The starting design was a 92-residue helical minibinder, modelled with its second, third and fourth helices against the divalent cation tolerance protein from Polynucleobacter.

Target: MQYEPIIVQFSAPSTEVAESIGTHLLHEKMIACVHISSPVKSIYHWEGEVEQSTECIVQAKTFSIFWAPIEAKILELHPYSVPEILALPIRDISHYYYVWMIQEIIEKGNN

Starting binder: SDEELLLRRARRYFRRDPEIAEILSLQKDRESALRLVVAFLYGAAYRAGDEELGRAASAVSRELWTGEASPEERQELYRRLAEALDRFAERN

Predicted starting complex, target first:
């Protein structure tokens, strides 16, 4: 595949924040789609203790070439000073779904 | 127009990155090309820590999202981004 598909995953403190960030990325033609979870419990190490909070997991499908602008935009919009932002490689993807992603964010402009 | 000026300068700048150059060449309308140019310039500013380019790109990005600027304000935003890109290219 010429363009390498990835999932950009980040967490957000609420569905409102998740939707706001996801909508900006979609509008800027940087991602093909976004999935936002219902609230989940996050448990993690923080300043020598085990902490917990309620967050949403956000997954956006895109291509690796967009990583830098996506990371930059999430950091601009995210309320946390150190938000979790990950690139997850997609090893295999169904053919017509890959074509759809190409059409939406690489070649989209005539629709 | 200042949109066309920005596109011309951005296409020239991104010749150094074949993948970005290819993506930009595939865009068939001006708005799609502008959105991608602004996104890639914002990413470049972020990687370089260039605040002037970053602010200029963010302002155009916001205008593309809201559409609230007057025609004169819109032209100024694009001119400012094109000028910031020229200075950025000289530094990098």
């Amino acid at each position: 595949m010429q363009y390498e598909p990835i999932i950009v995953q980040f967490s957000a403190p609420s569905t409102e924040v998740a939707e706001s960030i996801g909508t900006h990325l979609l509008h800027e033609k940087m991602i093909a789609c976004v999935h936002i979870s219902s609230p989940v419990k996050s448990i993690y190490h923080w300043e020598g203790e085990v902490e917990q909070s309620t967050e949403c997991i956000v997954q956006a499908k895109t291509f690796s070439i967009f990583w830098a602008p996506i990371e930059a935009k999430i950091l601009e919009l995210h309320p946390y000073s150190v938000p979790e932002i990950l690139a997850l490689p997609i090893r295999d993807i169904s053919h017509y779904y890959y074509v759809w992603m190409i059409q939406e964010i690489i070649e989209k402009g005539n629709n | 127009s200042d949109e066309e000026l920005l596109l011309r300068r951005a296409r020239r700048y991104f010749r150094r990155d074949p993948e970005i150059a290819e993506i930009l060449s595939l865009q068939k309308d001006r708005e799609s090309a502008l959105r991608l140019v602004v996104a890639f310039l914002y990413g470049a500013a972020y990687r370089a820590g260039d605040e002037e380019l970053g602010r200029a790109a963010s302002a155009v990005s916001r205008e593309l999202w809201t559409g609230e600027a007057s025609p004169e304000e819109r032209q100024e935003l694009y001119r400012r981004l094109a000028e910031a890109l020229d200075r950025f290219a000289e530094r990098n």

The binder's helix 2 lay against target Tyr3, Ile65 and Ile106. Helix 3 crossed target Met30 and the helical stretch from Ile65 to Glu76, while helix 4 reached target His27, Glu28 and Glu76. All structures and binding outcomes here are computational predictions, not measurements. Each round modified the baseline, the best binder so far.

## Round 1: positions 28 and 43

With Lys28→Arg and Gly43→Leu, the binder was predicted to bind much more weakly. Its loop residue Lys28 had rested on target Asn110, and Gly43 in helix 3 had grazed target Ala68 and Pro69. The variant had no reliable placement. Leucine may not fit where glycine allowed a close approach, though neither substitution was tested alone.

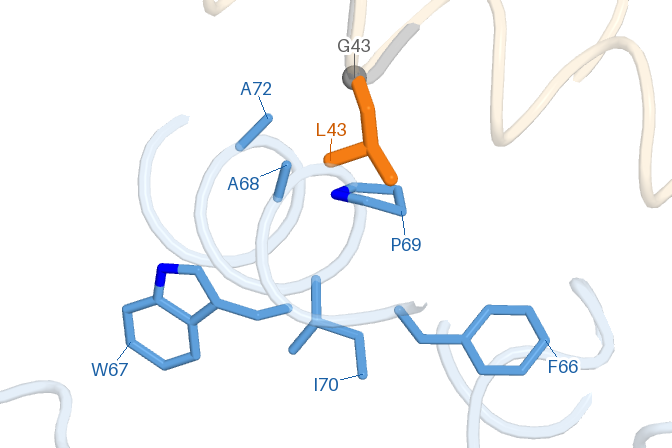
Gly43→Leu overlaid on the earlier pose near target Ala68 and Pro69, with the old side chain gray, the new one orange and target residues blue. Here and below, any dashes link polar atoms that lie close in one sampled model; some don't hold up in repeat predictions, and the text doesn't count them.

## Round 2: position 42

Tyr42→Gln improved the modelled interface and became the baseline. The helix 3 tyrosine had packed against target Ala72 and Lys73 and hydrogen-bonded to Glu76. Glutamine bonded to both Lys73 and Glu76, and binder Ser61 also gained a bond to that lysine. An amide can both donate and accept hydrogen bonds, which probably suits these oppositely charged neighbours.

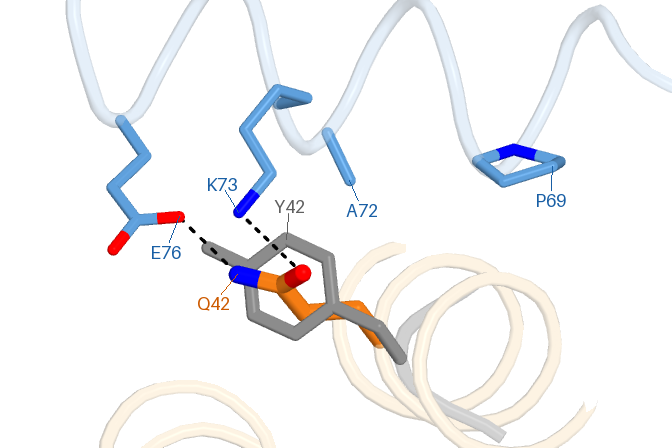
Tyr42→Gln with target Ala72, Lys73 and Glu76.

## Round 3: position 39

Predicted binding was far weaker after Ala39→Phe in helix 3. Alanine had touched target Met30, and the ring additionally reached Pro69 and Ile70. However, binder Ser58 and Ser61 lost their hydrogen bonds to target Glu76 and Glu28, respectively, suggesting that the bulk displaced helix 4.

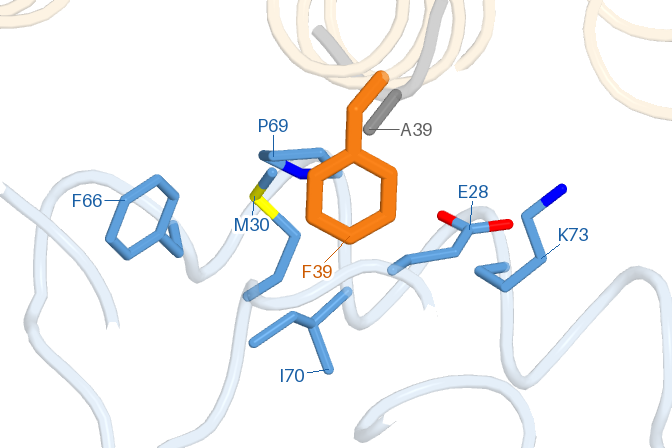
Ala39→Phe with target Met30, Pro69 and Ile70.

## Round 4: positions 39, 43, 58 and 61

Ala39→Val, Gly43→Ala, Ser58→His and Ser61→Lys together made the modelled interface deteriorate sharply. No dependable pose emerged. All four enlarged small residues facing the target, including the hydrogen-bonding serines of helix 4, so crowding is plausible.

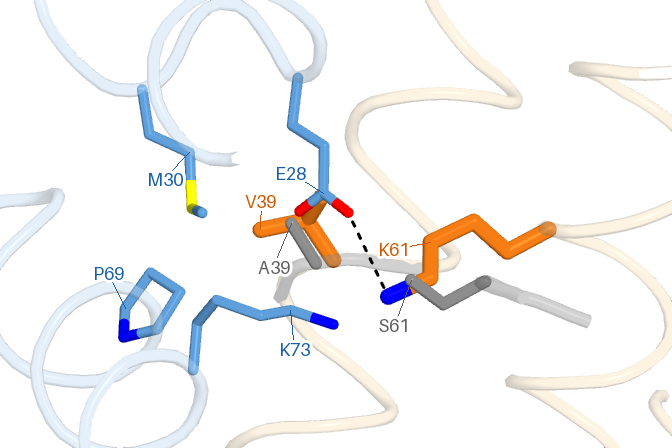
Ser61→Lys and Ala39→Val with target Glu28, Met30 and Lys73.

## Round 5: positions 3, 46 and 65

A variant carrying Glu3→Leu, Tyr46→Arg and Trp65→Arg was predicted to bind far more weakly. Binder position 3, in helix 1, made no lasting contact either way. In helix 3, Arg46 formed a salt bridge with target Glu71 but lost the tyrosine's packing on Ala72. In helix 4, Arg65 gave up tryptophan's contacts with target Thr23 and His27, pairing with Glu76 while approaching the like-charged Lys73. The salt bridges apparently could not replace the ring packing.

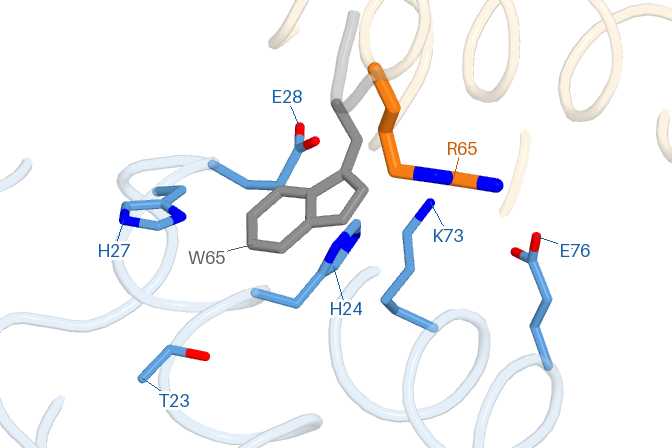
Trp65→Arg with target His24, His27, Lys73 and Glu76.

## Round 6: positions 23 and 47

Ile23→Val with Arg47→Lys left predicted binding about the same, and neither was kept. The shorter valine in helix 2 still touched target Tyr3 and Ile106, but no longer Ile65 or Phe66. Lysine in helix 3 lay against target Ala68, as arginine had.

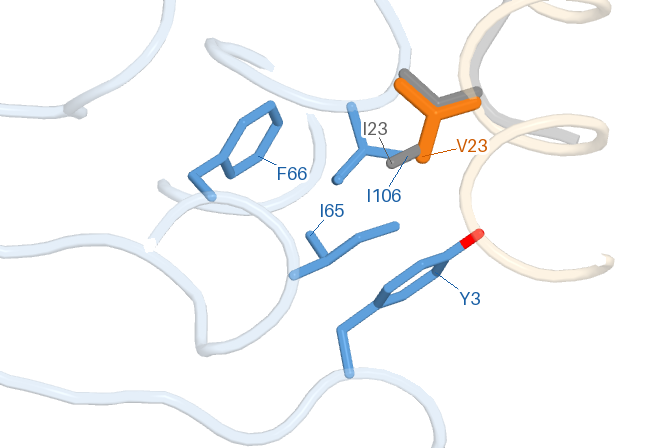
Ile23→Val with target Tyr3, Ile65, Phe66 and Ile106.

## Round 7: positions 19, 20 and 22

The modelled interface deteriorated greatly with Glu19→Ile, Ile20→Thr and Glu22→Asn, all in helix 2. Binder Glu19 and Ile20 had packed against target Ile65, while binder Glu22 hydrogen-bonded to target Gln2 and Tyr3. The variant could not be placed confidently, leaving the cause unclear.

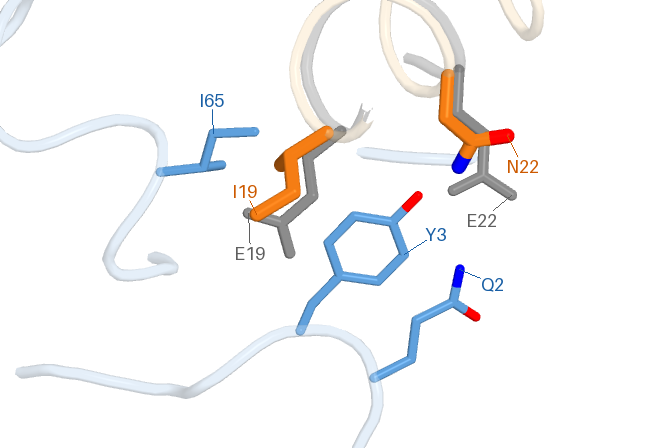
Glu19→Ile and Glu22→Asn overlaid on the earlier pose, with target Gln2, Tyr3 and Ile65.

## Round 8: positions 46 and 65

Tyr46→His and Trp65→Phe gave a binder predicted to bind more tightly, and both were carried forward. Histidine preserved the packing on target Glu71, Ala72 and Leu75. Phenylalanine stayed against target His24 and His27, though it lost the Thr23 contact and a hydrogen bond to His24. Unlike the earlier arginines, both retained a flat ring, which may suit these surfaces. The contacts do not reveal why smaller rings did better.

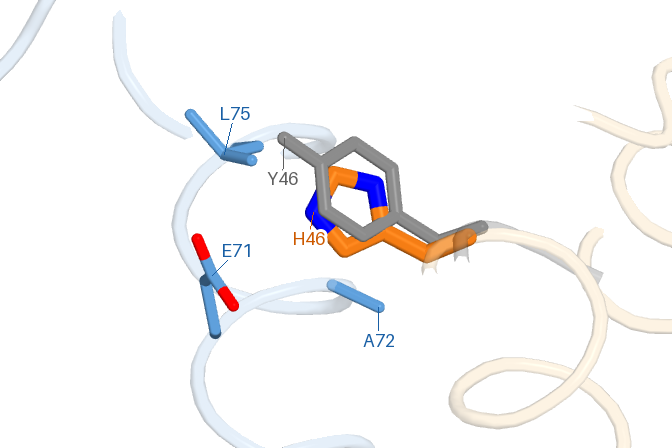
Tyr46→His with target Glu71, Ala72 and Leu75.

## Round 9: positions 23, 39 and 47

Predicted binding was essentially unchanged by Ile23→Val, Ala39→Pro and Arg47→Glu, so the baseline stood. Valine again lost target Ile65. The compact proline touched target Glu28 as well as Met30, and glutamate settled against target Ala68, which arginine had only brushed.

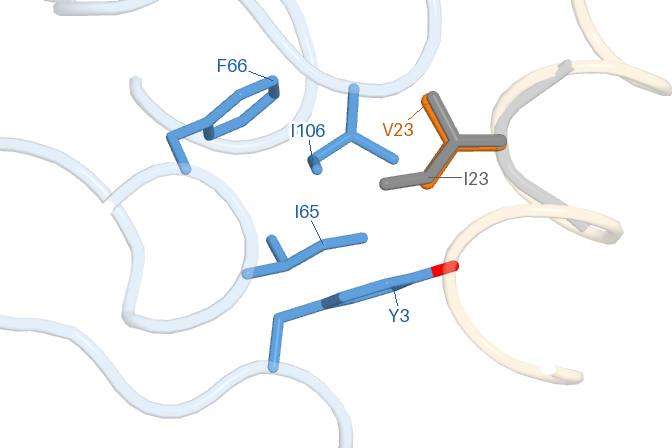
Ile23→Val with target Tyr3, Ile65 and Ile106.

## Round 10: positions 23, 36, 39 and 47

Combining Ile23→Val, Leu36→Ala, Ala39→Pro and Arg47→Glu improved the modelled interface, and all four entered the baseline. Only Leu36→Ala distinguished this from round 9, so it made the difference in this background. The helix 3 leucine had skimmed target Glu28, Phe66 and Lys108, whereas alanine packed against Lys108. Binder Leu26 also gained contact with target Ile106, now Val23's only partner. Removing bulk may have let the surfaces settle together.

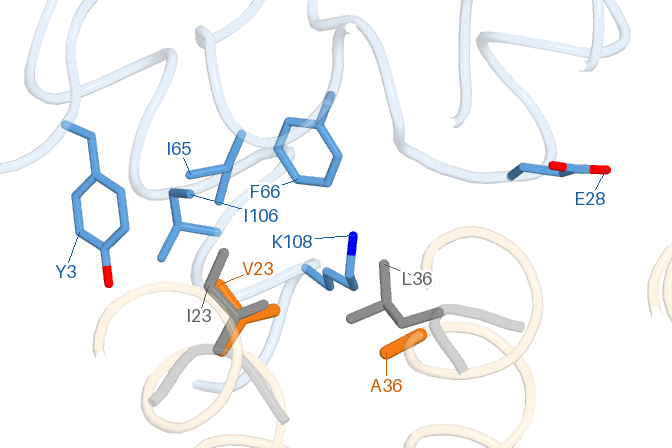
Ile23→Val and Leu36→Ala with target Phe66, Ile106 and Lys108.

## Round 11: positions 28, 36 and 65

Lys28→Arg, Ala36→His and Phe65→Leu weakened predicted binding. Arginine lost the loop's contact with target Asn110. Histidine traded target Lys108 for Phe66 and a hydrogen bond to the Ile105 backbone, while binder Leu26 slipped off target Ile106. Leucine still touched target His24 and His27. Renewed bulk at 36 or the missing ring at 65 could have contributed.

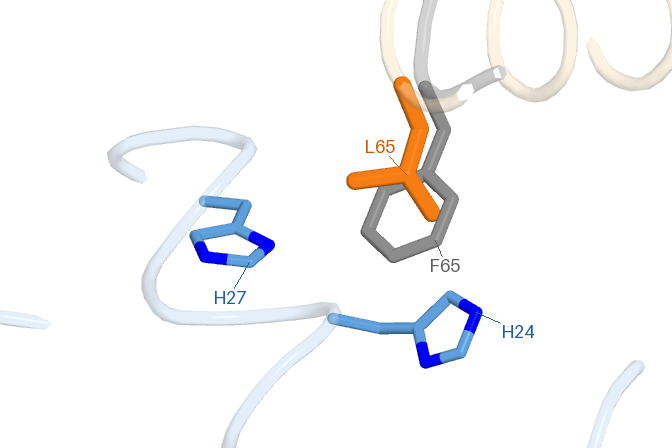
Phe65→Leu with target His24 and His27.

## Round 12: positions 32, 37 and 62

With Ser32→Pro, Val37→Ala and Arg62→Asp, the binder was predicted to bind more tightly and became the baseline. In helix 3, Pro32 only grazed target Asn110, and position 37 remained out of steady contact. In helix 4, Asp62 replaced a salt bridge to target Glu76 with a nearby like charge, normally a penalty. These contacts do not explain the gain.

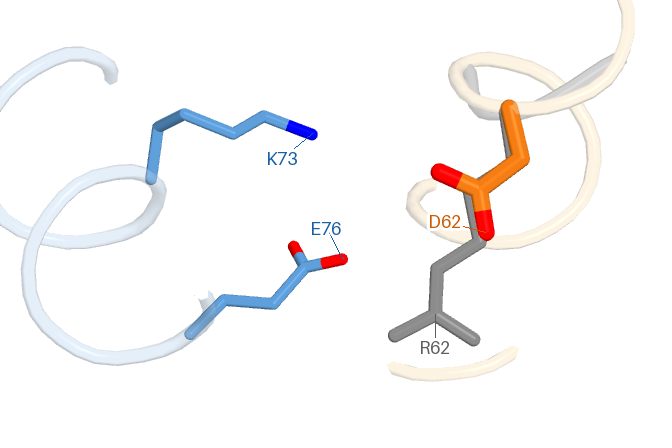
Arg62→Asp with target Lys73 and Glu76.

## Round 13: position 61

Ser61→Arg alone caused a large deterioration in the modelled interface. The serine had bridged target Glu28 and Lys73 through hydrogen bonds, and the variant found no credible pose. This spot probably has little room for a long, charged side chain.

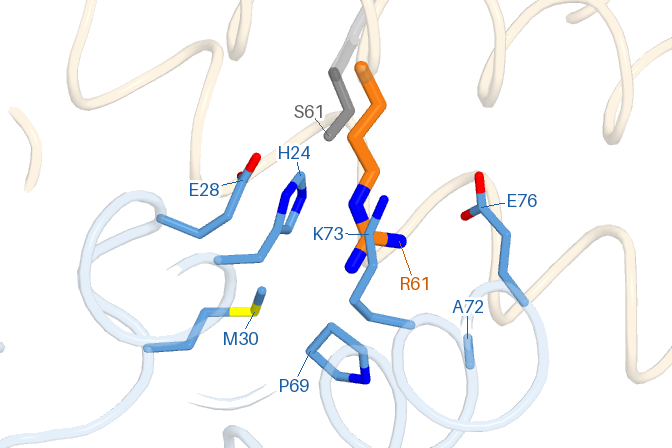
Ser61→Arg with target Glu28, Lys73 and Glu76.

## Round 14: positions 22, 47, 61 and 65

Much weaker binding was predicted for Glu22→Asn, Glu47→Arg, Ser61→Glu and Phe65→Tyr. Binder Glu61 formed a salt bridge with target Lys73 but sat near the acidic Glu28 and Glu76, and binder Gln42 lost its bond to that lysine. Asn22 lost the bond to target Gln2, Arg47 hardly reached target Ala68, and Tyr65 kept the histidine contacts. Disruption around position 61 is a plausible cause, though it was not isolated.

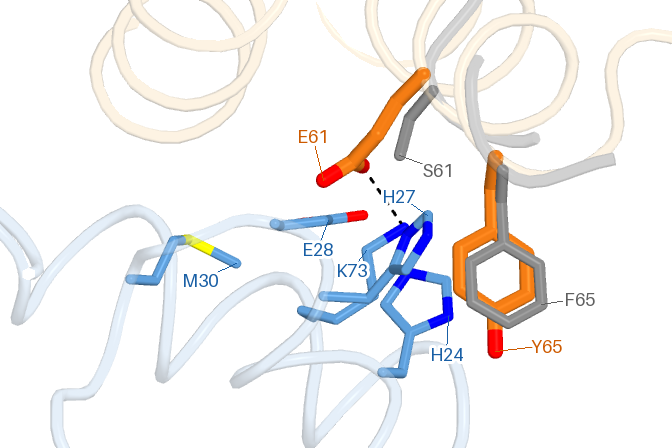
Ser61→Glu and Phe65→Tyr with target His24, His27, Glu28 and Lys73.

## Round 15: positions 22, 61 and 64

Glu22→Met, Ser61→Val and Leu64→Phe were together predicted to bind far more weakly. No trustworthy pose was found. The first two replaced hydrogen-bonding side chains with nonpolar ones, probably leaving their target partners unsatisfied. The third enlarged a helix 4 residue that had just brushed target His27.

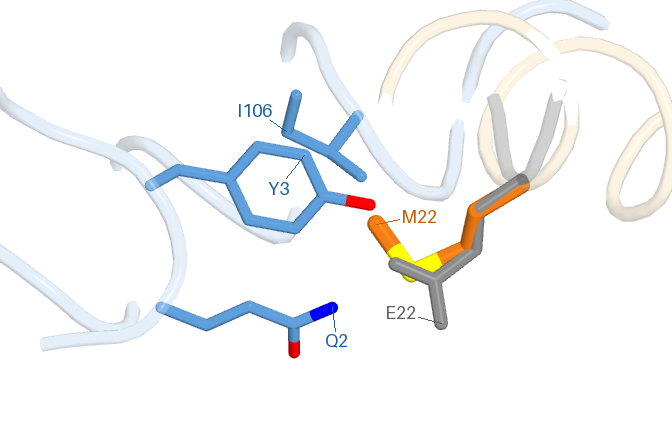
Glu22→Met overlaid on the earlier pose, with target Gln2 and Tyr3.

## Round 16: positions 27 and 46

After Gln27→Asn and His46→Trp, the modelled interface deteriorated markedly. The loop asparagine kept glutamine's bond to the target Ile106 backbone and added one to the Lys108 backbone. Tryptophan retained histidine's contacts and also reached target Leu75. Yet binder Leu26 lost target Ile106 and Glu107, and binder Glu19 lost target Tyr3, suggesting that local gains came at the expense of helix 2.

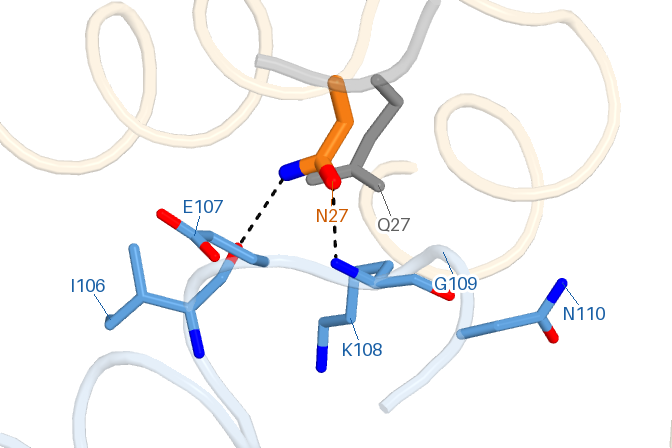
Gln27→Asn with target Ile106, Glu107 and Lys108.

## What the predictions favor

The best design came from round 12. It had a confidently modelled interface and was predicted to bind far more tightly than the start.

Final binder: SDEELLLRRARRYFRRDPEIAEVLSLQKDREPALRAAVPFLQGAAHEAGDEELGRAASAVSDELFTGEASPEERQELYRRLAEALDRFAERN

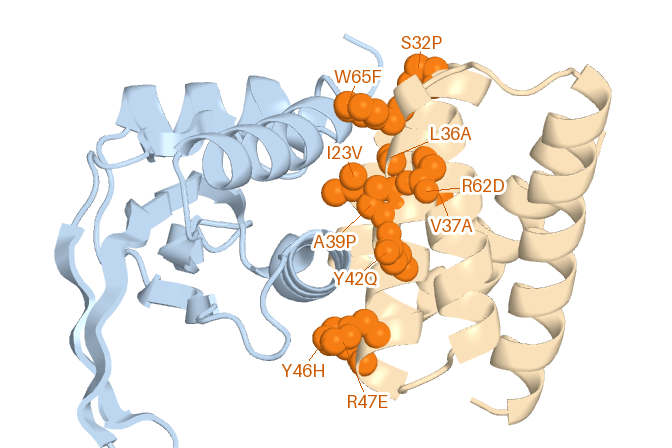
The final complex, with the target pale blue, the binder pale orange and side chains differing from the start as orange spheres.

The predictions favor neutral hydrogen-bonding residues facing the target's charged Glu28, Lys73 and Glu76: binder Gln42, Ser58 and Ser61. They also favor modest rings, with binder His46 against target Glu71 and Ala72, and binder Phe65 against target His24 and His27, although these two were introduced together.

Elsewhere, binder Val23 and Leu26 covered target Ile106, and binder Phe40 packed on target Ile65, Phe66 and Pro69. Binder Glu22 hydrogen-bonded to target Gln2 and Tyr3, and binder Gln27 to the Ile106 backbone. Positions 23 and 47 appeared tolerant, while compact residues suited 36, 39 and possibly 43.

The clearest things to avoid in these models are a bulky ring at binder position 39 and arginine at 61; indeed, every variant lacking Ser61 fared far worse. Added contacts or salt bridges were no guarantee of improvement when existing interactions were lost.